Side-chain changes in a minibinder against a porin opacity type domain-containing protein

Target sequence: MHKIIISTLLLTSFTLAGPSYSFFGVQTSYLDYNHVSSPSLGLKYGVQQGMWRTTLNLDYAKSSNDTLTSFIIQADKGILQSAMKDSPFKPYVGFSLGMLQHDNSGTDKGYGIGLNTGVSYLLNDAIDLDLGYRYLSTSKMNNIKSLNSLNLSLHYFY

Starting binder: DVDWDDDDDDDDEDDLDRFQREAFEAFFAMAAEMILAMASEDVSDDEYEDAFGFMVVFFLLMLLFDFALAPKRRRKRRERRRLRRFDEREEEEE

Predicted structure:
Amino acid sequence: MHKIIISTLLLTSFTLAGPSYSFFGVQTSYLDYNHVSSPSLGLKYGVQQGMWRTTLNLDYAKSSNDTLTSFIIQADKGILQSAMKDSPFKPYVGFSLGMLQHDNSGTDKGYGIGLNTGVSYLLNDAIDLDLGYRYLSTSKMNNIKSLNSLNLSLHYFY
Amino acid sequence: DVDWDDDDDDDDEDDLDRFQREAFEAFFAMAAEMILAMASEDVSDDEYEDAFGFMVVFFLLMLLFDFALAPKRRRKRRERRRLRRFDEREEEEE
């Protein structure tokens, strides 16, 4: 049994589980890193499939001469399904991986791994309002060791 | 001679829609593996920038592709999808 084949089958099985719904989103965030509190704007694209949601995030934060550009992938799993079965509130927990570029007086580049939690509010059949929190621990960055963000998003489903 | 039962082709999946979903899932898996691998190794600035640029370009292409298909999807959409986000109901056999 080849380990590579097992990994590919698990990822493919993830994509084969139940119907999927693509969405795009816009995100506004409040970031806290390295003594800087900064607003951020971002774009999202993802797929909701059963209990799982996989999302790509591209975010840009600017404060004075301090910028942070990030590309983050995240996988979220719904929780409390029994309690929220007929509710428009859909809580979730997930994890995030990303690449970060911090530009101050020089450019500092690295990676992030972290956890996120939040709640999606299902406004209607096509639109969710999402409030989330993410904590990232960074790797190979000199000026940022961790990043906290409070994220407010609108997701539009096709 | 041709039967007149082609009225039930409303659930046909467009080849483009399937391609987009498959491309996204493959990309997500590849991106996760690439980020973890790069974080575990010493990569050059050039390799970092190439990877970051590729991720951004793919992301933007997904968005553009999605917007290009939106008018066509509206014409095909006839069924509302209520409360299906993070919901197991469709996957259960009753």

All structures and binding outcomes here are computed predictions, not measurements.

1. Problem: Should we expect S40R, F52Q and F67Y in the starting binder to boost binding? Solution: No, expect about the same binding. In helix 2, binder F52 lies against target T69, F71, M99 and Q101. Glutamine trades this packing for a hydrogen bond to target Q101, which may offset the loss. Binder position 40 still only grazes target K140, and position 67 loses contact with target F24. The starting design remains the current lead.

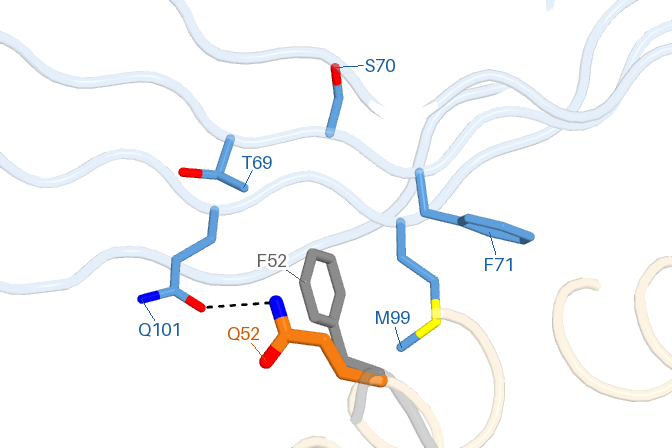
Binder change F52Q, with the old side chain gray, the new one orange, and target T69, F71, M99 and Q101 blue. Throughout, dashed lines are the polar contacts of just the one model drawn; only those that persist from model to model count as bonds in the text.

2. Problem: If the current lead acquires Y48W, which way does binding move? Solution: Probably nowhere; the prediction stays flat. Binder Y48, in helix 2, rests against target M99, K109 and Y111 and hydrogen-bonds to the backbone of target L100 and G110. Tryptophan loses those bonds but keeps most of the packing, suggesting that a large ring can suffice here. The change is set aside.

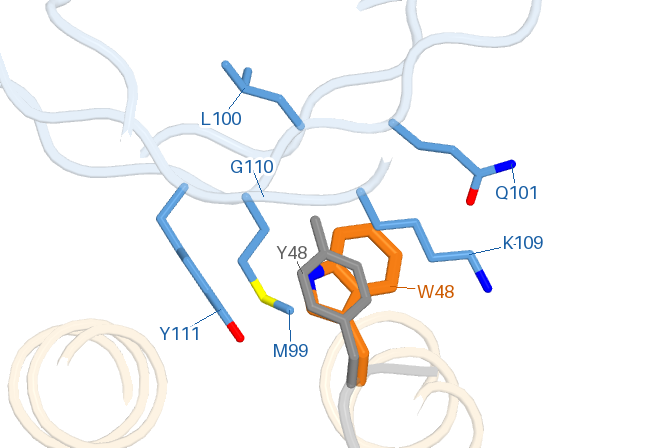
Binder change Y48W among target M99, Q101, K109 and Y111.

3. Problem: Is A32T a favorable change for binding? Solution: It is predicted to be neutral and is not kept. Alanine and threonine at this helix 1 position both merely brush target I73 and L97, so the added methyl and hydroxyl groups seem to find little to engage.

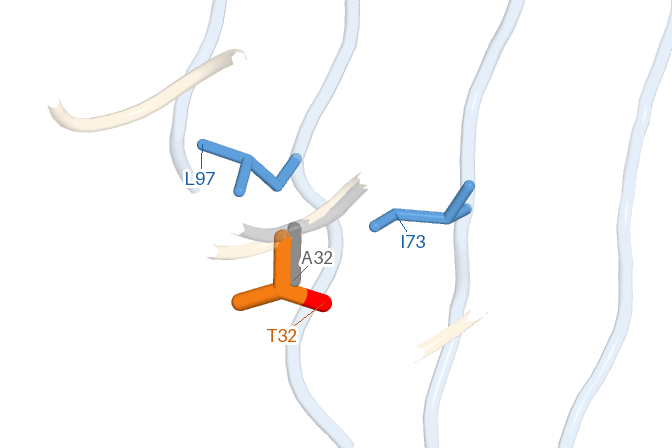
Binder change A32T beside target I73 and L97.

4. Problem: Is the F28V variant less sticky toward the target? Solution: No, it is modelled as about equally sticky. Binder F28, in helix 1, reaches target T54, L56, I73 and Q74, whereas the shorter valine reaches only T54. Gains elsewhere, such as binder M55 meeting target M99, may compensate. The current lead retains F28.

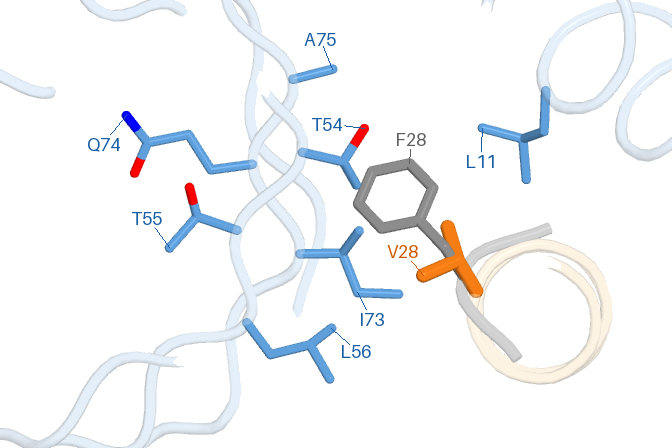
Binder change F28V with target T54, L56, I73 and Q74.

5. Problem: Should we expect F59T to boost binding? Solution: Yes, a boost is predicted. Binder F59, in helix 2, spreads over target L43, K44, Y45, L56 and L58, while threonine touches just L56 and L58. Elsewhere, binder A31 meets target F71 and binder E33 hydrogen-bonds to target S7. A smaller side chain may let the helices settle better, though the local contacts alone do not explain the gain. This variant becomes the current lead.

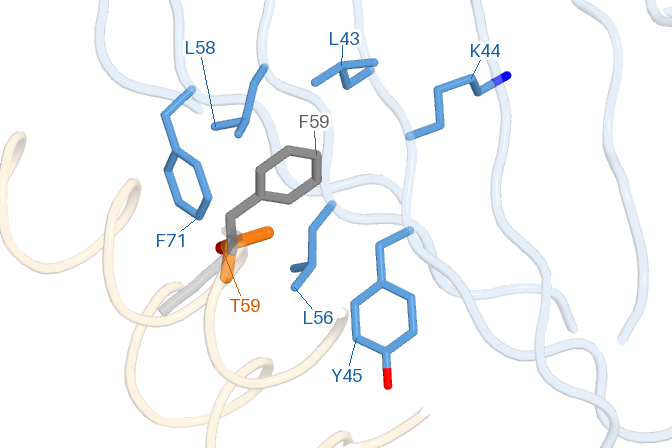
Binder change F59T with target L43, K44, Y45, L56 and L58.

6. Problem: Suppose the current lead acquires R21W, E33S and Y48T. Where does binding go? Solution: Sharply downward, by prediction, so none is kept. In helix 1, binder W21 loses arginine's hydrogen bond to the target G18 backbone but adds contacts with target L16, V47 and Q49. Binder position 33 moves its hydrogen bond from target S7 to T8. Binder T48 still meets target K109 and Y111, hydrogen-bonding to the latter, but gives up target M99, Q101 and the backbone bonds. Since tryptophan is tolerated at 48, losing the ring is a plausible cause, although the changes are not separated.

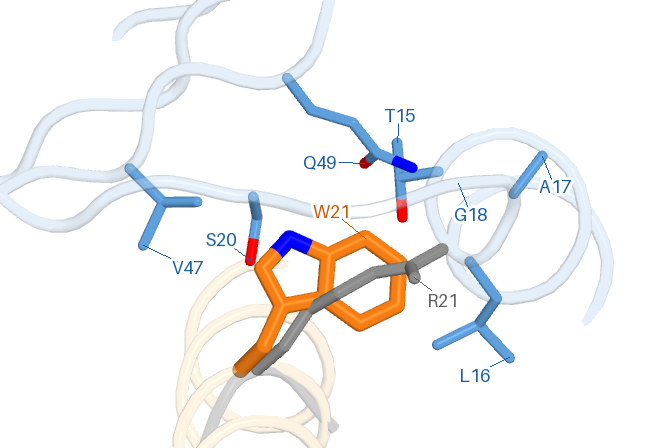
Binder change R21W near target L16, G18, S20, V47 and Q49.

7. Problem: Would F67V count as favorable for binding? Solution: It is computed to be neither favorable nor harmful. In the current lead, this helix 2 residue touches target F24 and Y158, and valine preserves both contacts. A smaller hydrophobic group appears adequate beside these rings. The change is not carried forward.

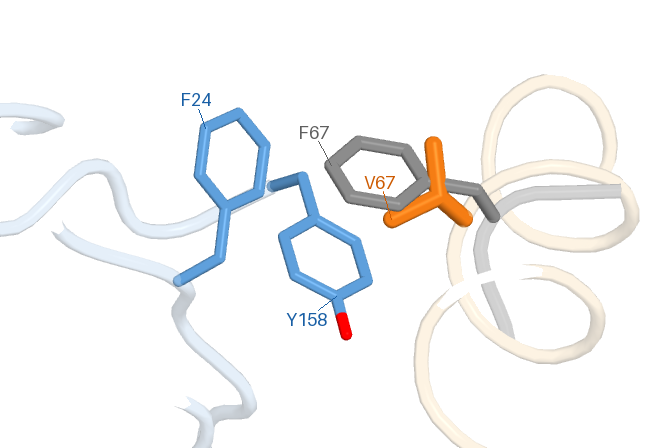
Binder change F67V beside target F24 and Y158.

8. Problem: With R21Y, E25D and F86E, does the binder become less sticky? Solution: No, its predicted stickiness is much the same. Binder Y21 contacts target S20 and V47, and binder D25 stays against target T15. Late in helix 2, glutamate abandons the broad contact that binder F86 makes around target Q48, R53 and Y92, and the binder shifts position. That patch looks dispensable despite its size. The current lead stands.

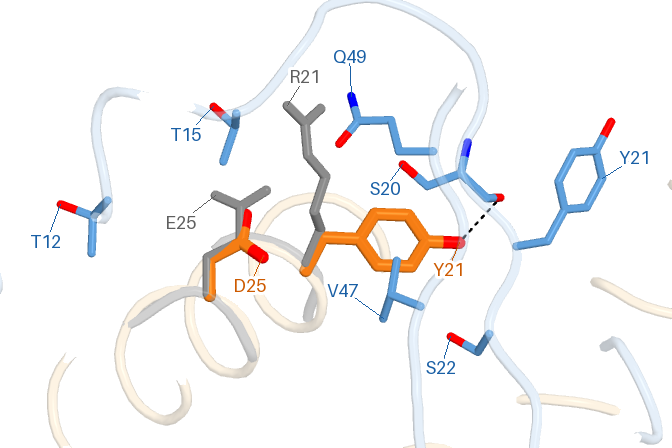
Binder changes R21Y and E25D with target T15, S20 and V47.

9. Problem: Can we expect a binding boost from F28M, L63A and E79R? Solution: No, expect little difference. Flexible, nonpolar binder M28 covers target T54, L56 and I73, much as the ring it replaces covers T54, I73 and Q74. In helix 2, binder A63 keeps target Y45 but no longer reaches target F24, and position 79 has no lasting contact with either charge. None is adopted.

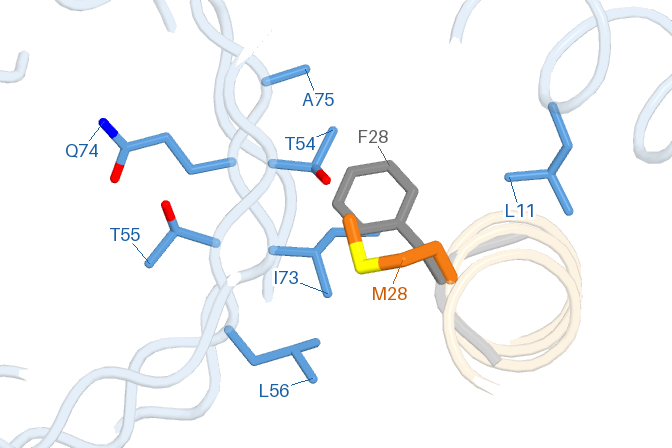
Binder change F28M with target T54, L56, I73 and Q74.

10. Problem: If the current lead takes on D42Q, F67W and R74M, which way does binding move? Solution: It stays about level in the prediction. Binder D42, in the loop between the helices, forms a salt bridge with target K140 that neutral glutamine cannot make. Binder W67 keeps target Y158 but loses target F24, while M74 in helix 2 adds target Y156. The salt bridge thus seems replaceable, at least in this combination. The current lead is unchanged.

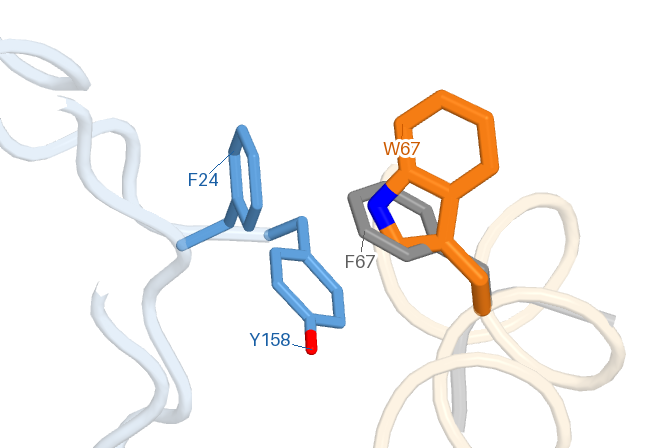
Binder change F67W beside target F24 and Y158.

11. Problem: Are E49D, L60F and D66G together favorable for binding? Solution: Yes, they are predicted to be favorable, and all three helix 2 changes join F59T in the current lead. Binder D49 preserves the salt bridge to target K109. Binder F60 spans target L43 and L58, where leucine reaches only L58. Binder G66 gives up aspartate's hydrogen bonds to target S22, Y45 and Y158, and the binder repositions, its Q20 gaining a hydrogen bond to target Y158. Wider hydrophobic coverage and removal of a charge beside aromatic rings could both help, but no change can be credited alone.

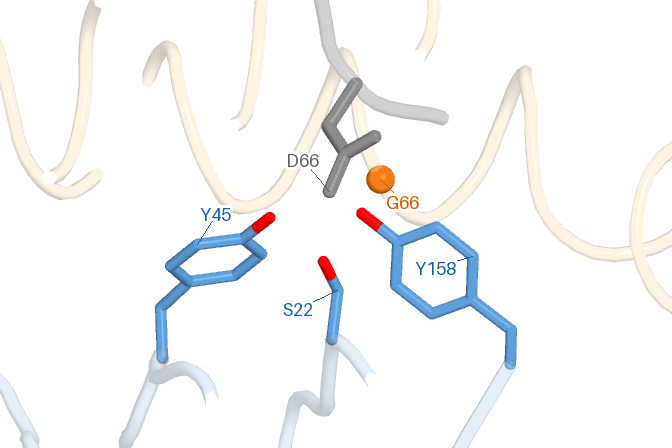
Binder change D66G with target S22, Y45 and Y158.

12. Problem: Is the variant carrying A39R, D42N and V56S less sticky? Solution: Yes, it is predicted to be far less sticky and is discarded. At the end of helix 1, binder A39 nestles against target Y111 while its backbone hydrogen-bonds to target K140. Arginine keeps neither contact, binder N42 loses the salt bridge, and the binder moves, separating its F24 from target Y45. Binder S56, in helix 2, still meets target L58 but offers it a polar group. Because the D42Q variant tolerates losing the bridge, bulk at 39 or polarity at 56 is the likelier cause.

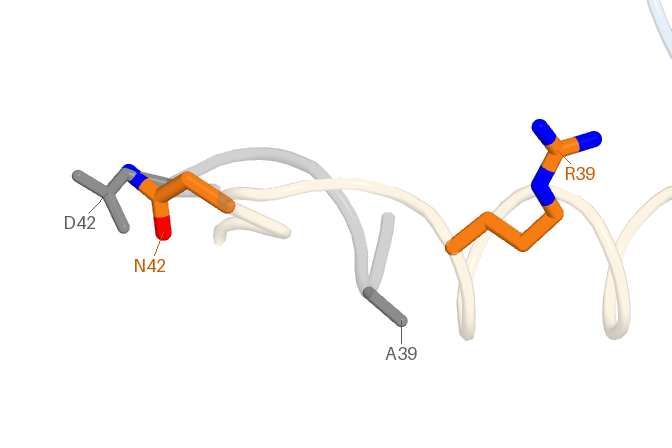
Binder changes A39R and D42N, with the old binder overlaid on the new placement and no target residue near enough to draw.

13. Problem: Should V2P be expected to boost binding? Solution: No, expect essentially no change. In the binder's N-terminal loop, valine has no stable partner, while proline touches target D125. This peripheral contact apparently adds little, and valine stays.

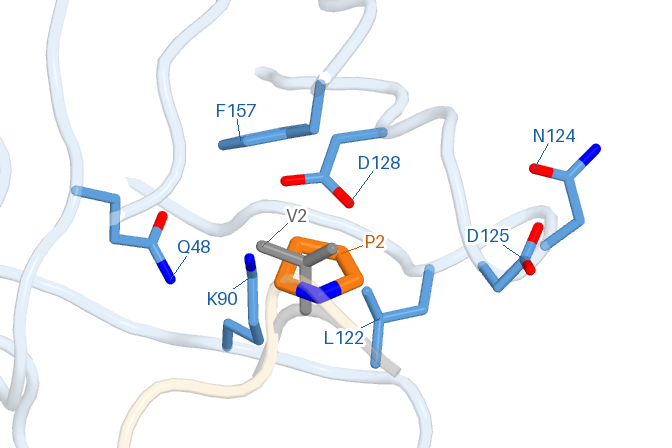
Binder change V2P near target N124, D125 and D128.

14. Problem: Were the current lead to acquire D7E, L63V and G66L, where would binding go? Solution: Downward, according to the prediction, so the variant is dropped. Binder loop position 7 remains out of contact. Binder V63 loses target L43, while L66 presses against target F24, Y45 and Y158, which glycine only skims. Binder R74 also loses its salt bridge to target D125 and its contact with target Y158. An earlier variant tolerates L63A, so bulk at 66 may be what disturbs the fit, though it is not tested alone.

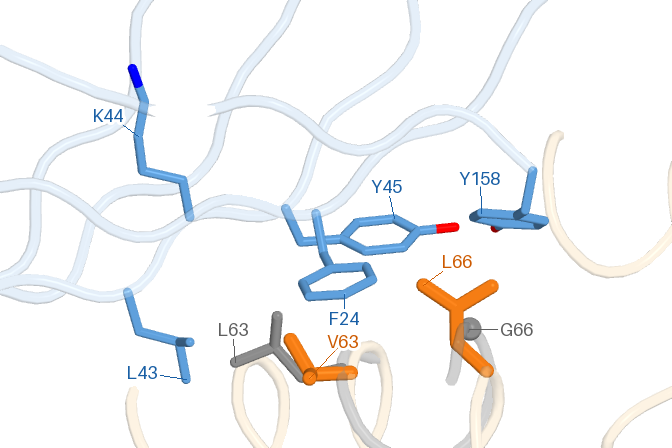
Binder changes L63V and G66L with target F24, L43, Y45 and Y158.

15. Problem: Is M55F favorable for binding the target? Solution: The computed effect is neutral. Binder M55, in helix 2, touches target F71, and phenylalanine extends the contact to target M99. The contacts do not explain why this extra hydrophobic packing brings no gain. The current lead keeps methionine.

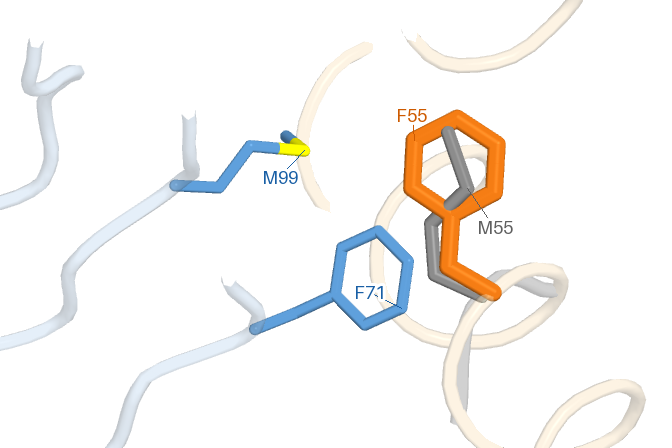
Binder change M55F beside target F71 and M99.

The best design overall is variant 11, which carries E49D, F59T, L60F and D66G. It is predicted to bind better than the start, and its interface is modelled with confidence.

Final binder: DVDWDDDDDDDDEDDLDRFQREAFEAFFAMAAEMILAMASEDVSDDEYDDAFGFMVVFTFLMLLFGFALAPKRRRKRRERRRLRRFDEREEEEE

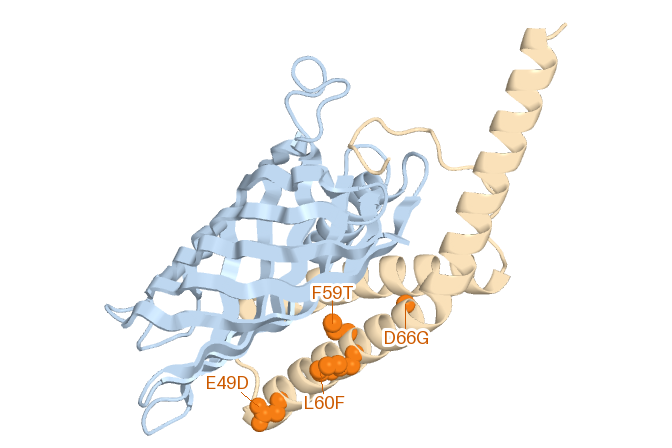
The final complex, with the target pale blue, the binder pale orange and the side chains that differ from the start as orange spheres.

The predictions favor a binder that lays two largely hydrophobic helices across the target's strands. From helix 1, binder F24, F27 and I35 cover target Y45, L56, F71, L97 and M99, while binder Q20 hydrogen-bonds to target Y45 and Y158. These binder positions are never varied, so their importance is inferred from contacts alone. In helix 2, the favored pattern is a large aromatic at 48 against target M99 and Y111, an acid at 49 beside target K109, a compact threonine at 59 over target L56 and L58, phenylalanine at 60 and glycine at 66. Of the retained changes, only F59T shows its predicted benefit in isolation.

Binder positions 28, 32, 55 and 67 tolerate the replacements tried, and extra contact does not reliably improve predicted binding. The predictions weigh against a small residue at 48, a long charged one at 39, a polar one at 56 and a bulky one at 66, although each warning comes from a variant with several changes.